Researcher: A loop proline, flanked by asparagine and aspartate, marks this site on L-rhamnose mutarotase.

The target sequence is: MIRKAFVMQVNPDAHEEYQRRHNHIWPELEAVLKAHGAHHYAIYLDKERHLLFATVEIESEARWEAVASTEVCQRWWKYMREVMPSNPDNSPLSAELKEVFYLA

The starting antibody Fv is: VH: EVKLVESGGGLVKPGGSLKLSCAASGFTISSYYMSWVRQTPEKRLEWVVSIFKNGVIAYLDSVKGRFTVSRDNARNILYLQMTSLRSEDTAMYFCARESKLKYITYYYMDVWGAGTSVTVSS VL: DVLMTQTPLSLPVSLGDQASISCRSSQTIVEFLGYYPFDWFLQKPGQSPKLLIYKGSSRFSGVPDRFSGSGSGTDFTLKISRVEAEDLGVYYCFQGYYIPRTFGGGTKLEIK

Structure prediction before any mutation:
């Protein structure tokens, strides 16, 4: 298992909507994430700074990267663009974080 | 060693078609975002289309439905098929590669070709 | 569409002068972790555009330190501390965040 962590942003006026959309995550998206080997995917909100901190465990880098090419992920990103800063391909603006400590 | 070479420009009448090519060397085009940018006779730069790594394509509205971007990964060539050409499509057409920062999903046009000229005139 | 308004359109200088070029966007350029999706390009005579400044204020590889970018929100500035002959050409600002992605109208840096 490879552990990944990254930071994204949410629009200041969209905190509740961001959470609501994830509470009703599309079943197709959940299935694609699991089929591509994603586990323990969690997203935390810093309300004051409008930052989203995500952690996920993945089975391989290649399968994780392939999620971006799936039709359902592209639809999800286009949908989520309304509530968060995103690239021109609708993927979230994001920054990868370095793991500095892990306790199993 | 990274290089982009455009070709296929020319003089064409309104309503006509052209297919531009952008031959890439020193990198694999399927691994990068690729864009077409045009420069009008008035020297204005205008973004035309981007094809992204995940297969998403975004077009300038005025060319949507008339222009089609595509890639031939085996030959490492980016294409721009232009149809229903108008006089306002007259420009120098540049191909550009977009790189990403290592840890941040920020994209920037780091390599440009020399361009190929398209003139749409009666 | 996001309009990118550059001023001045023409900037005549003597070699060694300081130069300052402004670019204003019609919509806020969204910051991400201190970076702006806002770039500057230089097009020298007879050449294609080349990346000069990206992320709002960072010099691209090989760009001399006499070039600096600054700004936030809707207002961005490119400065050249001492203009050299190789700096002559047309400068374009660019926003890559909003679709369509848009360039400014250009600023021609030329000798008086």
């Amino acid at each position: 298992m490879i552990r990944k962590a990254f930071v994204m942003q949410v629009n200041p006026d969209a905190h509740e909507e961001y959470q609501r959309r994830h509470n009703h995550i599309w079943p197709e998206l959940e299935a694609v994430l699991k089929a591509h080997g994603a586990h323990h995917y969690a997203i935390y909100l810093d309300k004051e700074r409008h930052l989203l901190f995500a952690t996920v465990e993945i089975e391989s880098e290649a399968r994780w990267e392939a999620v971006a090419s799936t039709e359902v992920c592209q639809r999800w990103w286009k949908y989520m663009r309304e509530v968060m800063p995103s690239n021109p391909d609708n993927s979230p603006l994001s920054a990868e974080l370095k793991e500095v400590f892990y306790l199993a | 060693e990274v290089k982009l070479v455009e070709s296929g420009g020319g003089l064409v009448k309104p309503g006509g078609s052209l297919k531009l090519s952008c031959a890439a060397s020193g990198f694999t085009i399927s691994s990068y975002y690729m864009s077409w940018v045009r420069q009008t006779p008035e020297k204005r730069l205008e973004w035309v289309v981007s094809i992204f790594k995940n297969g998403v394509i975004a077009y300038l509205d005025s060319v949507k439905g008339r222009f089609t971007v595509s890639r031939d990964n085996a030959r490492n060539i980016l294409y721009l098929q232009m149809t229903s050409l108008r006089s306002e499509d007259t420009a120098m057409y540049f191909c550009a590669r977009e790189s990403k920062l290592k840890y941040i999903t920020y994209y920037y046009m780091d390599v440009w070709g020399a361009g190929t000229s398209v003139t749409v005139s009666s | 569409d996001v309009l990118m308004t550059q001023t001045p359109l023409s900037l005549p200088v003597s070699l060694g002068d300081q130069a300052s070029i402004s670019c204003r966007s019609s919509q806020t350029i969204v910051e991400f972790l201190g970076y702006y999706p806002f770039d500057w390009f230089l097009q020298k005579p007879g050449q294609s555009p080349k990346l000069l400044i990206y992320k709002g204020s960072s010099r691209f590889s090989g760009v001399p330190d006499r070039f600096s970018g600054s700004g936030s929100g809707t207002d961005f500035t490119l400065k050249i501390s001492r203009v050299e002959a190789e700096d002559l050409g047309v400068y374009y600002c660019f926003q890559g965040y909003y679709i369509p992605r848009t360039f400014g109208g250009g600023t021609k840096l030329e000798i008086k």

Modeller: All structures and binding outcomes here are predictions, with no measured affinities behind them. Numbering runs sequentially along each chain. Binder residues carry VH or VL; the others, like that proline, P88, are the target's.

Researcher: Would VH T105->S/VL I99->V make a stronger or weaker candidate?

Modeller: Stronger, by prediction, and it becomes the baseline. Serine keeps hydrogen bonds to N87 and S94, though its backbone bond to N87 and the bond to P92 go. VL V99 settles against P88, which isoleucine only grazed. Smaller side chains may fit this loop better, but neither edit is isolated.

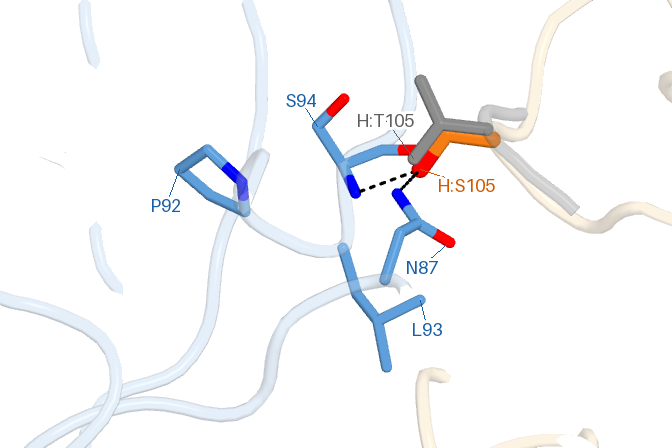
VH T105->S near N87, P92, L93 and S94, with the old side chain gray, the new orange and target residues blue. Each close-up shows one of several predicted models, with close polar atoms joined by dashes; the discussion ignores those that don't recur across predictions.

Researcher: Weaker or stronger with VH Y33->F/VH I104->F?

Modeller: Predicted weaker. Without its hydroxyl, VH 33 loses the hydrogen bond to D89, and VH N54 stops packing there. The larger VH F104 reaches A95, apparently without compensating.

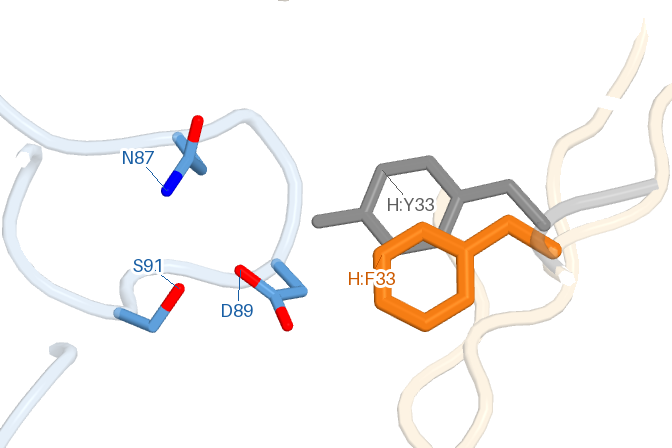
VH Y33->F beside target N87, D89 and S91.

Researcher: Characterise the outcome of VL E31->D/VL G96->S.

Modeller: Greatly impaired binding is expected, with no reliable placement on the target. VL E31 bonds to Q9 through its backbone, which aspartate could also do, and VL G96 only brushes P88, so these contacts don't explain the loss.

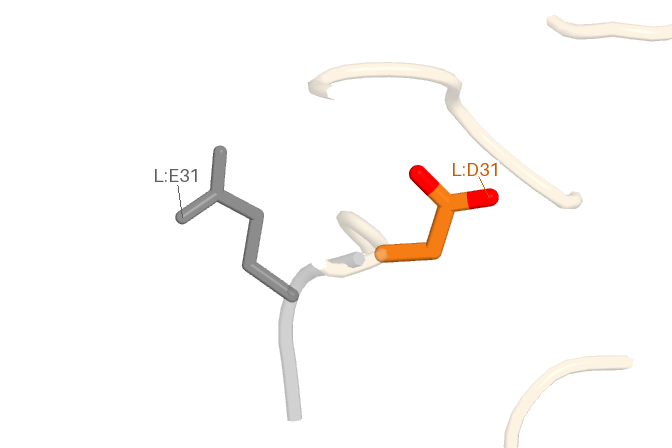
VL E31->D, with no target residue near enough to draw.

Researcher: Would VH S105->Y/VL F32->V bind more strongly or weakly?

Modeller: Far more weakly, as modelled. Tyrosine trades serine's hydrogen bonds to N87 and S94 for packing against L93 and S94. Valine gains P85 but loses the ring's reach to M8, S94 and A95. Bulk is plausibly added where it disrupts bonding and removed where it covers surface.

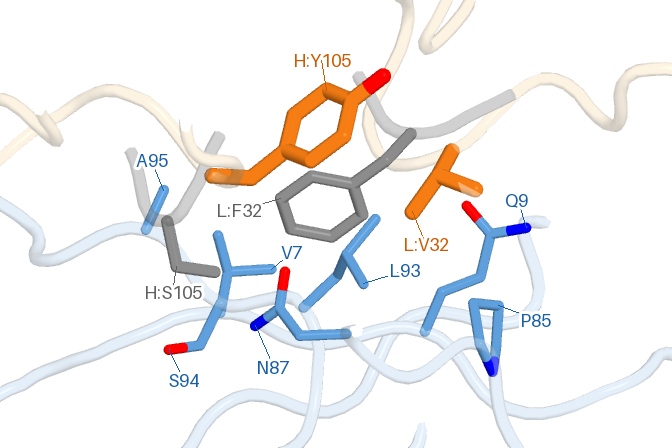
VL F32->V/VH S105->Y among target Q9, P85, N87, L93 and S94.

Researcher: Weaker or stronger with VH F52->K/VL L33->Y?

Modeller: Predicted much weaker, without a dependable bound arrangement. In the baseline, VH F52 lies against P88 and D89, and the VL L33 backbone bonds to Q9. Flexible, charged lysine may replace a ring against proline poorly, though the tyrosine could also be responsible.

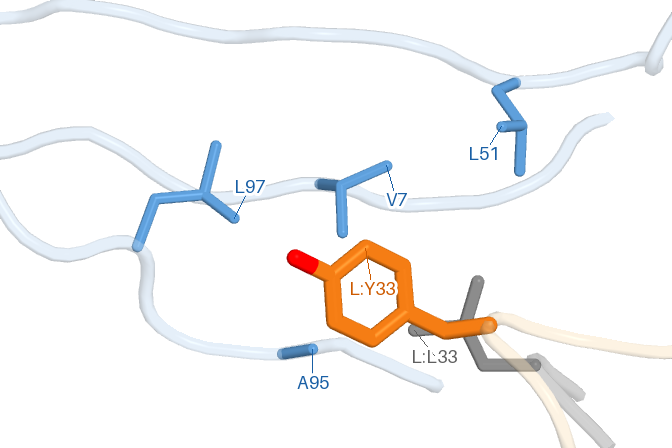
VL L33->Y near target V7, L51, A95 and L97.

Researcher: How does binding fare with VH V56->I/VL E31->D?

Modeller: It is severely impaired in the prediction, and no convincing complex emerges. VH V56 normally rests against Q74 and D89, where an extra carbon might crowd. Both variants containing VL E31->D fare alike, casting suspicion on the shorter acid without isolating it.

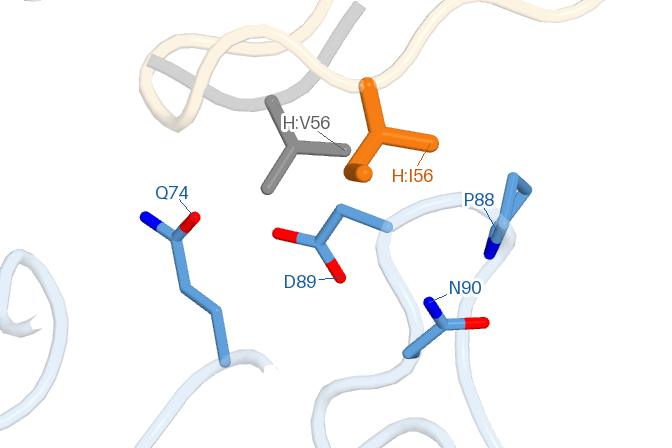
VH V56->I beside target Q74, P88, D89 and N90.

Researcher: Is VH A58->N/VL F38->L/VL G96->N a stronger or weaker candidate?

Modeller: Neither; it is computed as about equivalent, so the baseline stays. VH N58 adds a hydrogen bond to the P88 backbone, and VH S105 bonds more extensively, while VL F32 loses A95. Neither edited VL residue gains a firm contact. Extra hydrogen bonds need not improve a design.

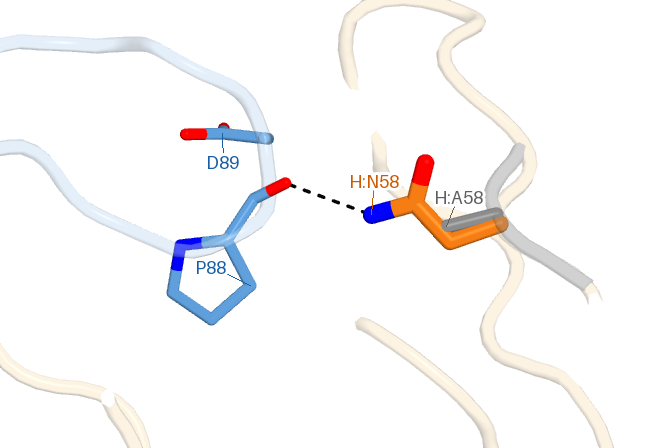
VH A58->N near target P88 and D89.

Researcher: Weaker or stronger with VH Y33->H/VL I29->L?

Modeller: Predicted stronger, and both edits carry forward. The contacts don't explain it: histidine gives up the D89 hydrogen bond, VL 29 has no steady contact before or after, and VL Y97 loses R81 and P85. Tyrosine's bond to D89 thus appears dispensable.

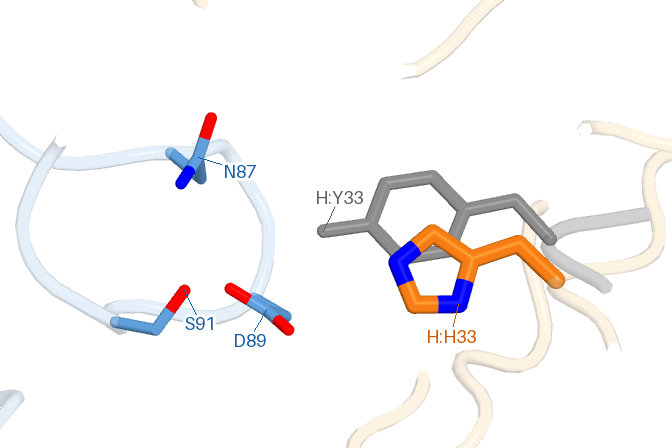
VH Y33->H beside target N87, D89 and S91.

Researcher: Characterise VH Y103->R/VH S105->A/VL F32->Y.

Modeller: Modelled binding is greatly impaired. Arginine adds a salt bridge to E96, and VL Y32 bonds to the backbone from L93 to A95 but stops packing against M8 and A95. Alanine, lacking a hydroxyl, keeps only the backbone pairing with S94. The lost serine bonds and ring packing may outweigh the gains.

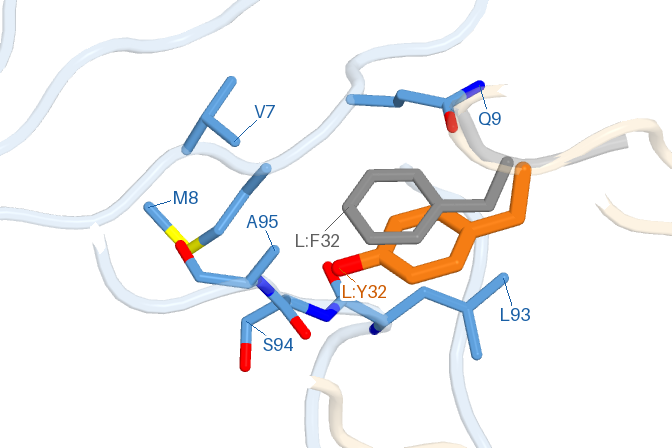
VL F32->Y among target M8, Q9, L93, S94 and A95.

Researcher: Would VH F52->L/VH G55->A be stronger or weaker?

Modeller: Far weaker, by prediction. Leucine keeps D89 but loses P88, and alanine loses glycine's faint touch on Q74. Between them, VH N54 lets go of A68, Q74 and D89. Losing either the ring or glycine's backbone freedom could reshape this loop.

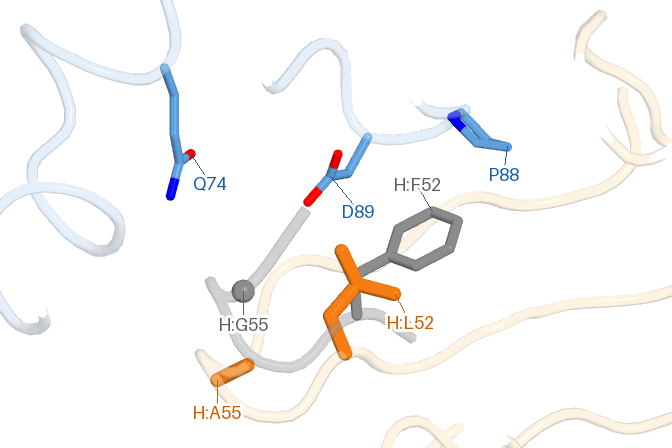
VH F52->L/VH G55->A near target Q74, P88 and D89.

Researcher: Weaker or stronger with VH F52->L/VH Y103->W/VL L33->F?

Modeller: Much weaker is the expectation, with no trustworthy pose to inspect. Beforehand, VH Y103 pairs backbones with E96, and VL L33 skims V7 and A95. Removal of the VH F52 ring again accompanies a large loss, although never as a lone edit.

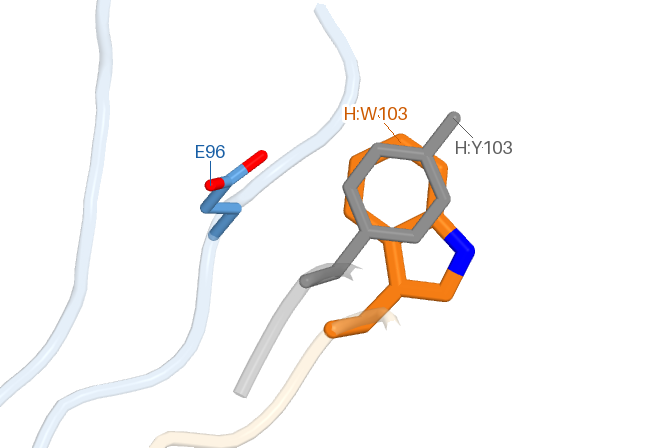
VH Y103->W beside target E96.

Researcher: What is the outcome of VH L101->D/VL F38->L/VL G96->N?

Modeller: Improved predicted binding, making this the baseline. None of these positions grips the target before or after, so the effect is probably indirect. VH Y106 now meets L93, VH S105 adds a bond to S94, and VL L33 regains Q9, while VH Y103 releases E96. The VL pair appeared earlier without benefit, but with a different partner edit and baseline, so the aspartate cannot take sole credit.

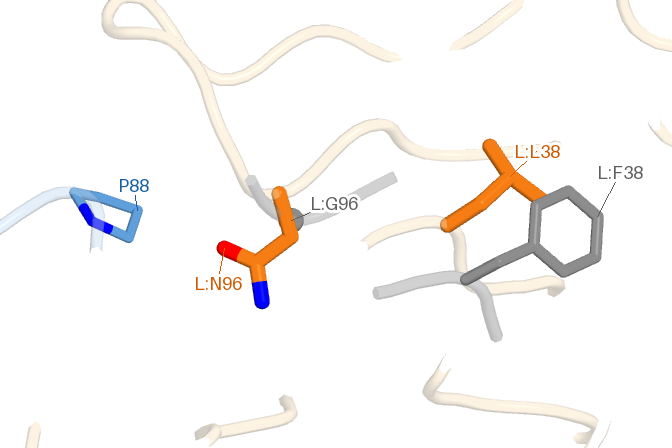
VL G96->N/VL F38->L with target P88.

Researcher: Would VL L33->F/VL Y98->F be a stronger or weaker candidate?

Modeller: Neither; it is modelled as about equal and is not kept. VL F33 spreads over V7, M8, Q9, S94 and A95, but VL F32 loses M8, Q9 and S94, suggesting that the rings compete for one surface. VL 98 loses only a glancing contact with R81.

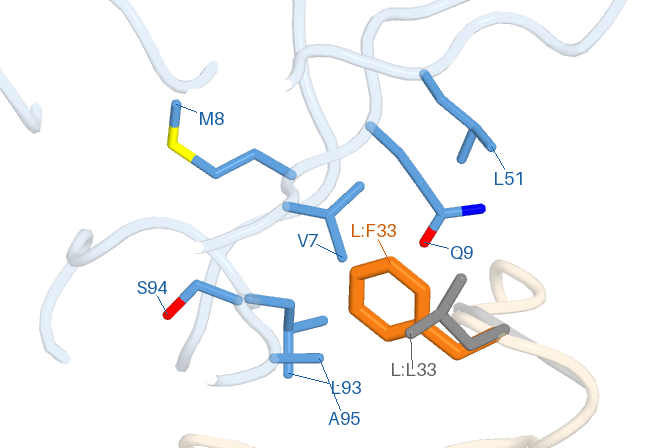
VL L33->F among target V7, M8, Q9, S94 and A95.

Researcher: Weaker or stronger with VH Y103->F/VL F32->I?

Modeller: Weaker, as computed. VH 103 stays marginal. Isoleucine keeps L93 and picks up P85 but abandons M8, Q9 and S94. Although VL L33 partly fills in, a branched side chain seems to span this patch less well than a flat ring.

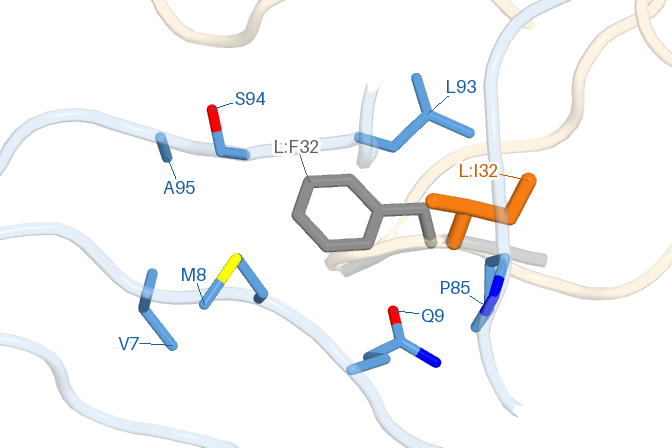
VL F32->I near target M8, Q9, P85, L93 and S94.

Researcher: Characterise VH Y106->F/VL Y97->K/VL R101->H.

Modeller: Impaired binding is predicted. VH F106 retains L93. Lysine keeps the bond to the S86 backbone but loses R81 and P85, and the shorter histidine scarcely reaches P88. Thinner packing over both prolines may be the cost, despite a new salt bridge from VH K53 to E65.

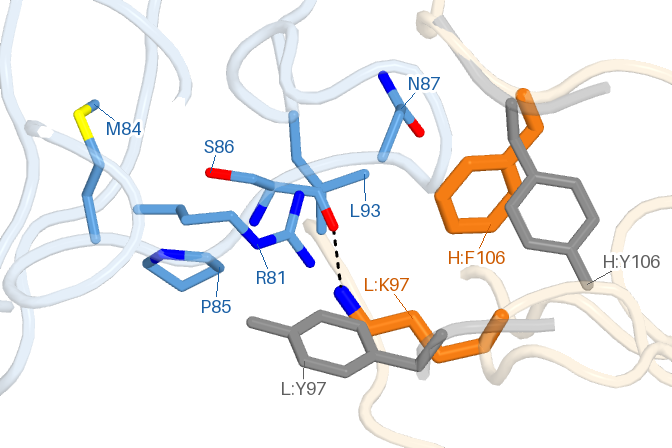
VL Y97->K/VH Y106->F near target R81, P85, S86 and L93.

Researcher: Would VH S105->D/VL Y97->R be stronger or weaker?

Modeller: Weaker, the prediction suggests. Aspartate keeps the bonds made by the VH 105 backbone but loses those of serine's hydroxyl, probably because a carboxylate cannot donate to backbone carbonyls. Arginine loses P85 and S86 and brings positive charge close to R81, which may repel it.

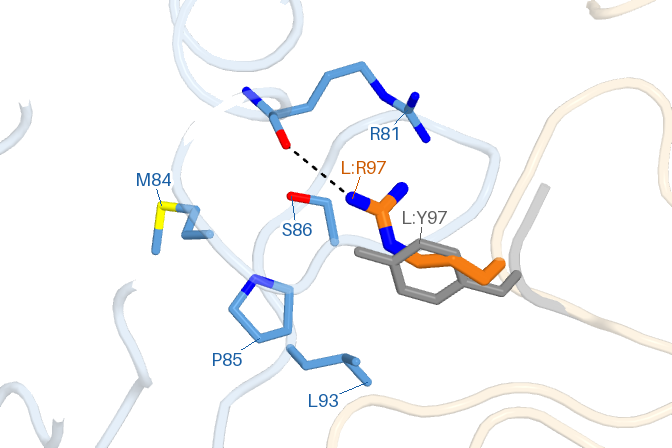
VL Y97->R beside target R81, P85 and S86.

Researcher: Weaker or stronger with VH F52->Y/VL Y97->F/VL Y98->Q?

Modeller: Neither; predicted binding is about unchanged, and the baseline stands. VH Y52 keeps D89 but not P88, VL F97 keeps only its backbone bond to R81, and VL Q98 remains peripheral. VL F32 takes over P85. Retaining rings at VH 52 and VL 97 may make these losses tolerable.

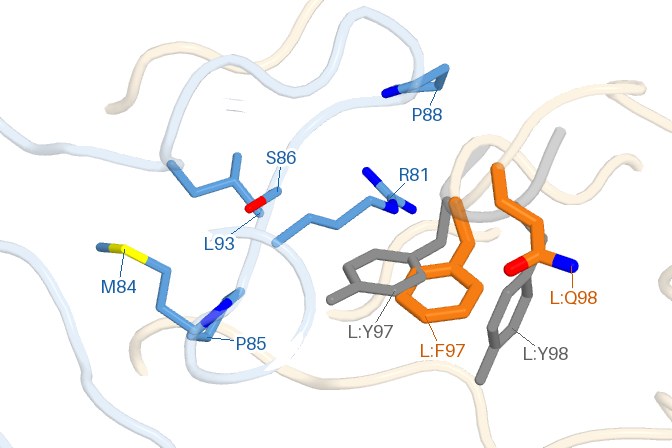
VL Y97->F/VL Y98->Q near target R81, P85, S86 and P88.

Researcher: Which design is best overall?

Modeller: The one carrying VH Y33->H/VH L101->D/VH T105->S and VL I29->L/VL F38->L/VL G96->N/VL I99->V. It is predicted to bind far better than the start, with a confidently modelled interface.

Its sequence is: VH: EVKLVESGGGLVKPGGSLKLSCAASGFTISSYHMSWVRQTPEKRLEWVVSIFKNGVIAYLDSVKGRFTVSRDNARNILYLQMTSLRSEDTAMYFCARESKDKYISYYYMDVWGAGTSVTVSS VL: DVLMTQTPLSLPVSLGDQASISCRSSQTLVEFLGYYPLDWFLQKPGQSPKLLIYKGSSRFSGVPDRFSGSGSGTDFTLKISRVEAEDLGVYYCFQNYYVPRTFGGGTKLEIK

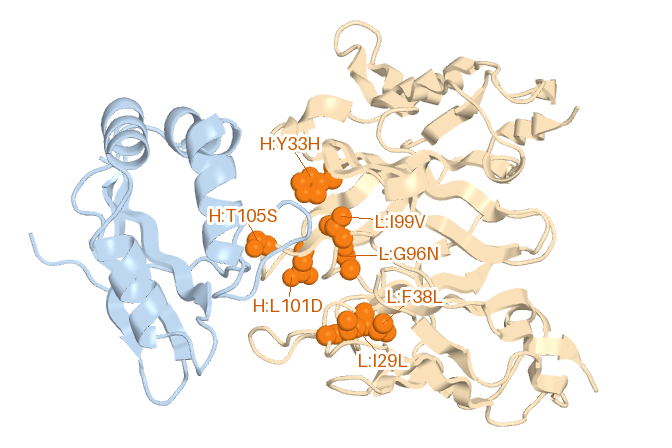
The final complex, with the target pale blue, the binder pale orange and side chains that differ from the start as orange spheres.

Researcher: What does this target want from a binder?

Modeller: The edits come in groups, so these preferences are inferred. The predictions favor a small hydroxyl side chain at VH 105, where serine bonds with N87, P92 and S94, and phenylalanine at VL 32, spanning M8, Q9, L93 and S94. They favor aromatic rings at VH 52, by P88 and D89, and at VL 97, by P85.

Around these, VL V99 and VL R101 flank P88, VH Y106 covers L93, and VH N54 and VH V56 hold Q74 and D89. The backbones of VL E31 and VL L33 bond to Q9.

The predictions argue against nonaromatic residues at VH 52, valine, isoleucine or tyrosine at VL 32, alanine, aspartate or tyrosine at VH 105, aspartate at VL 31, and positive charge at VL 97 beside R81. They favor preserving close packing and bonds to the target's backbone over adding contacts at their expense.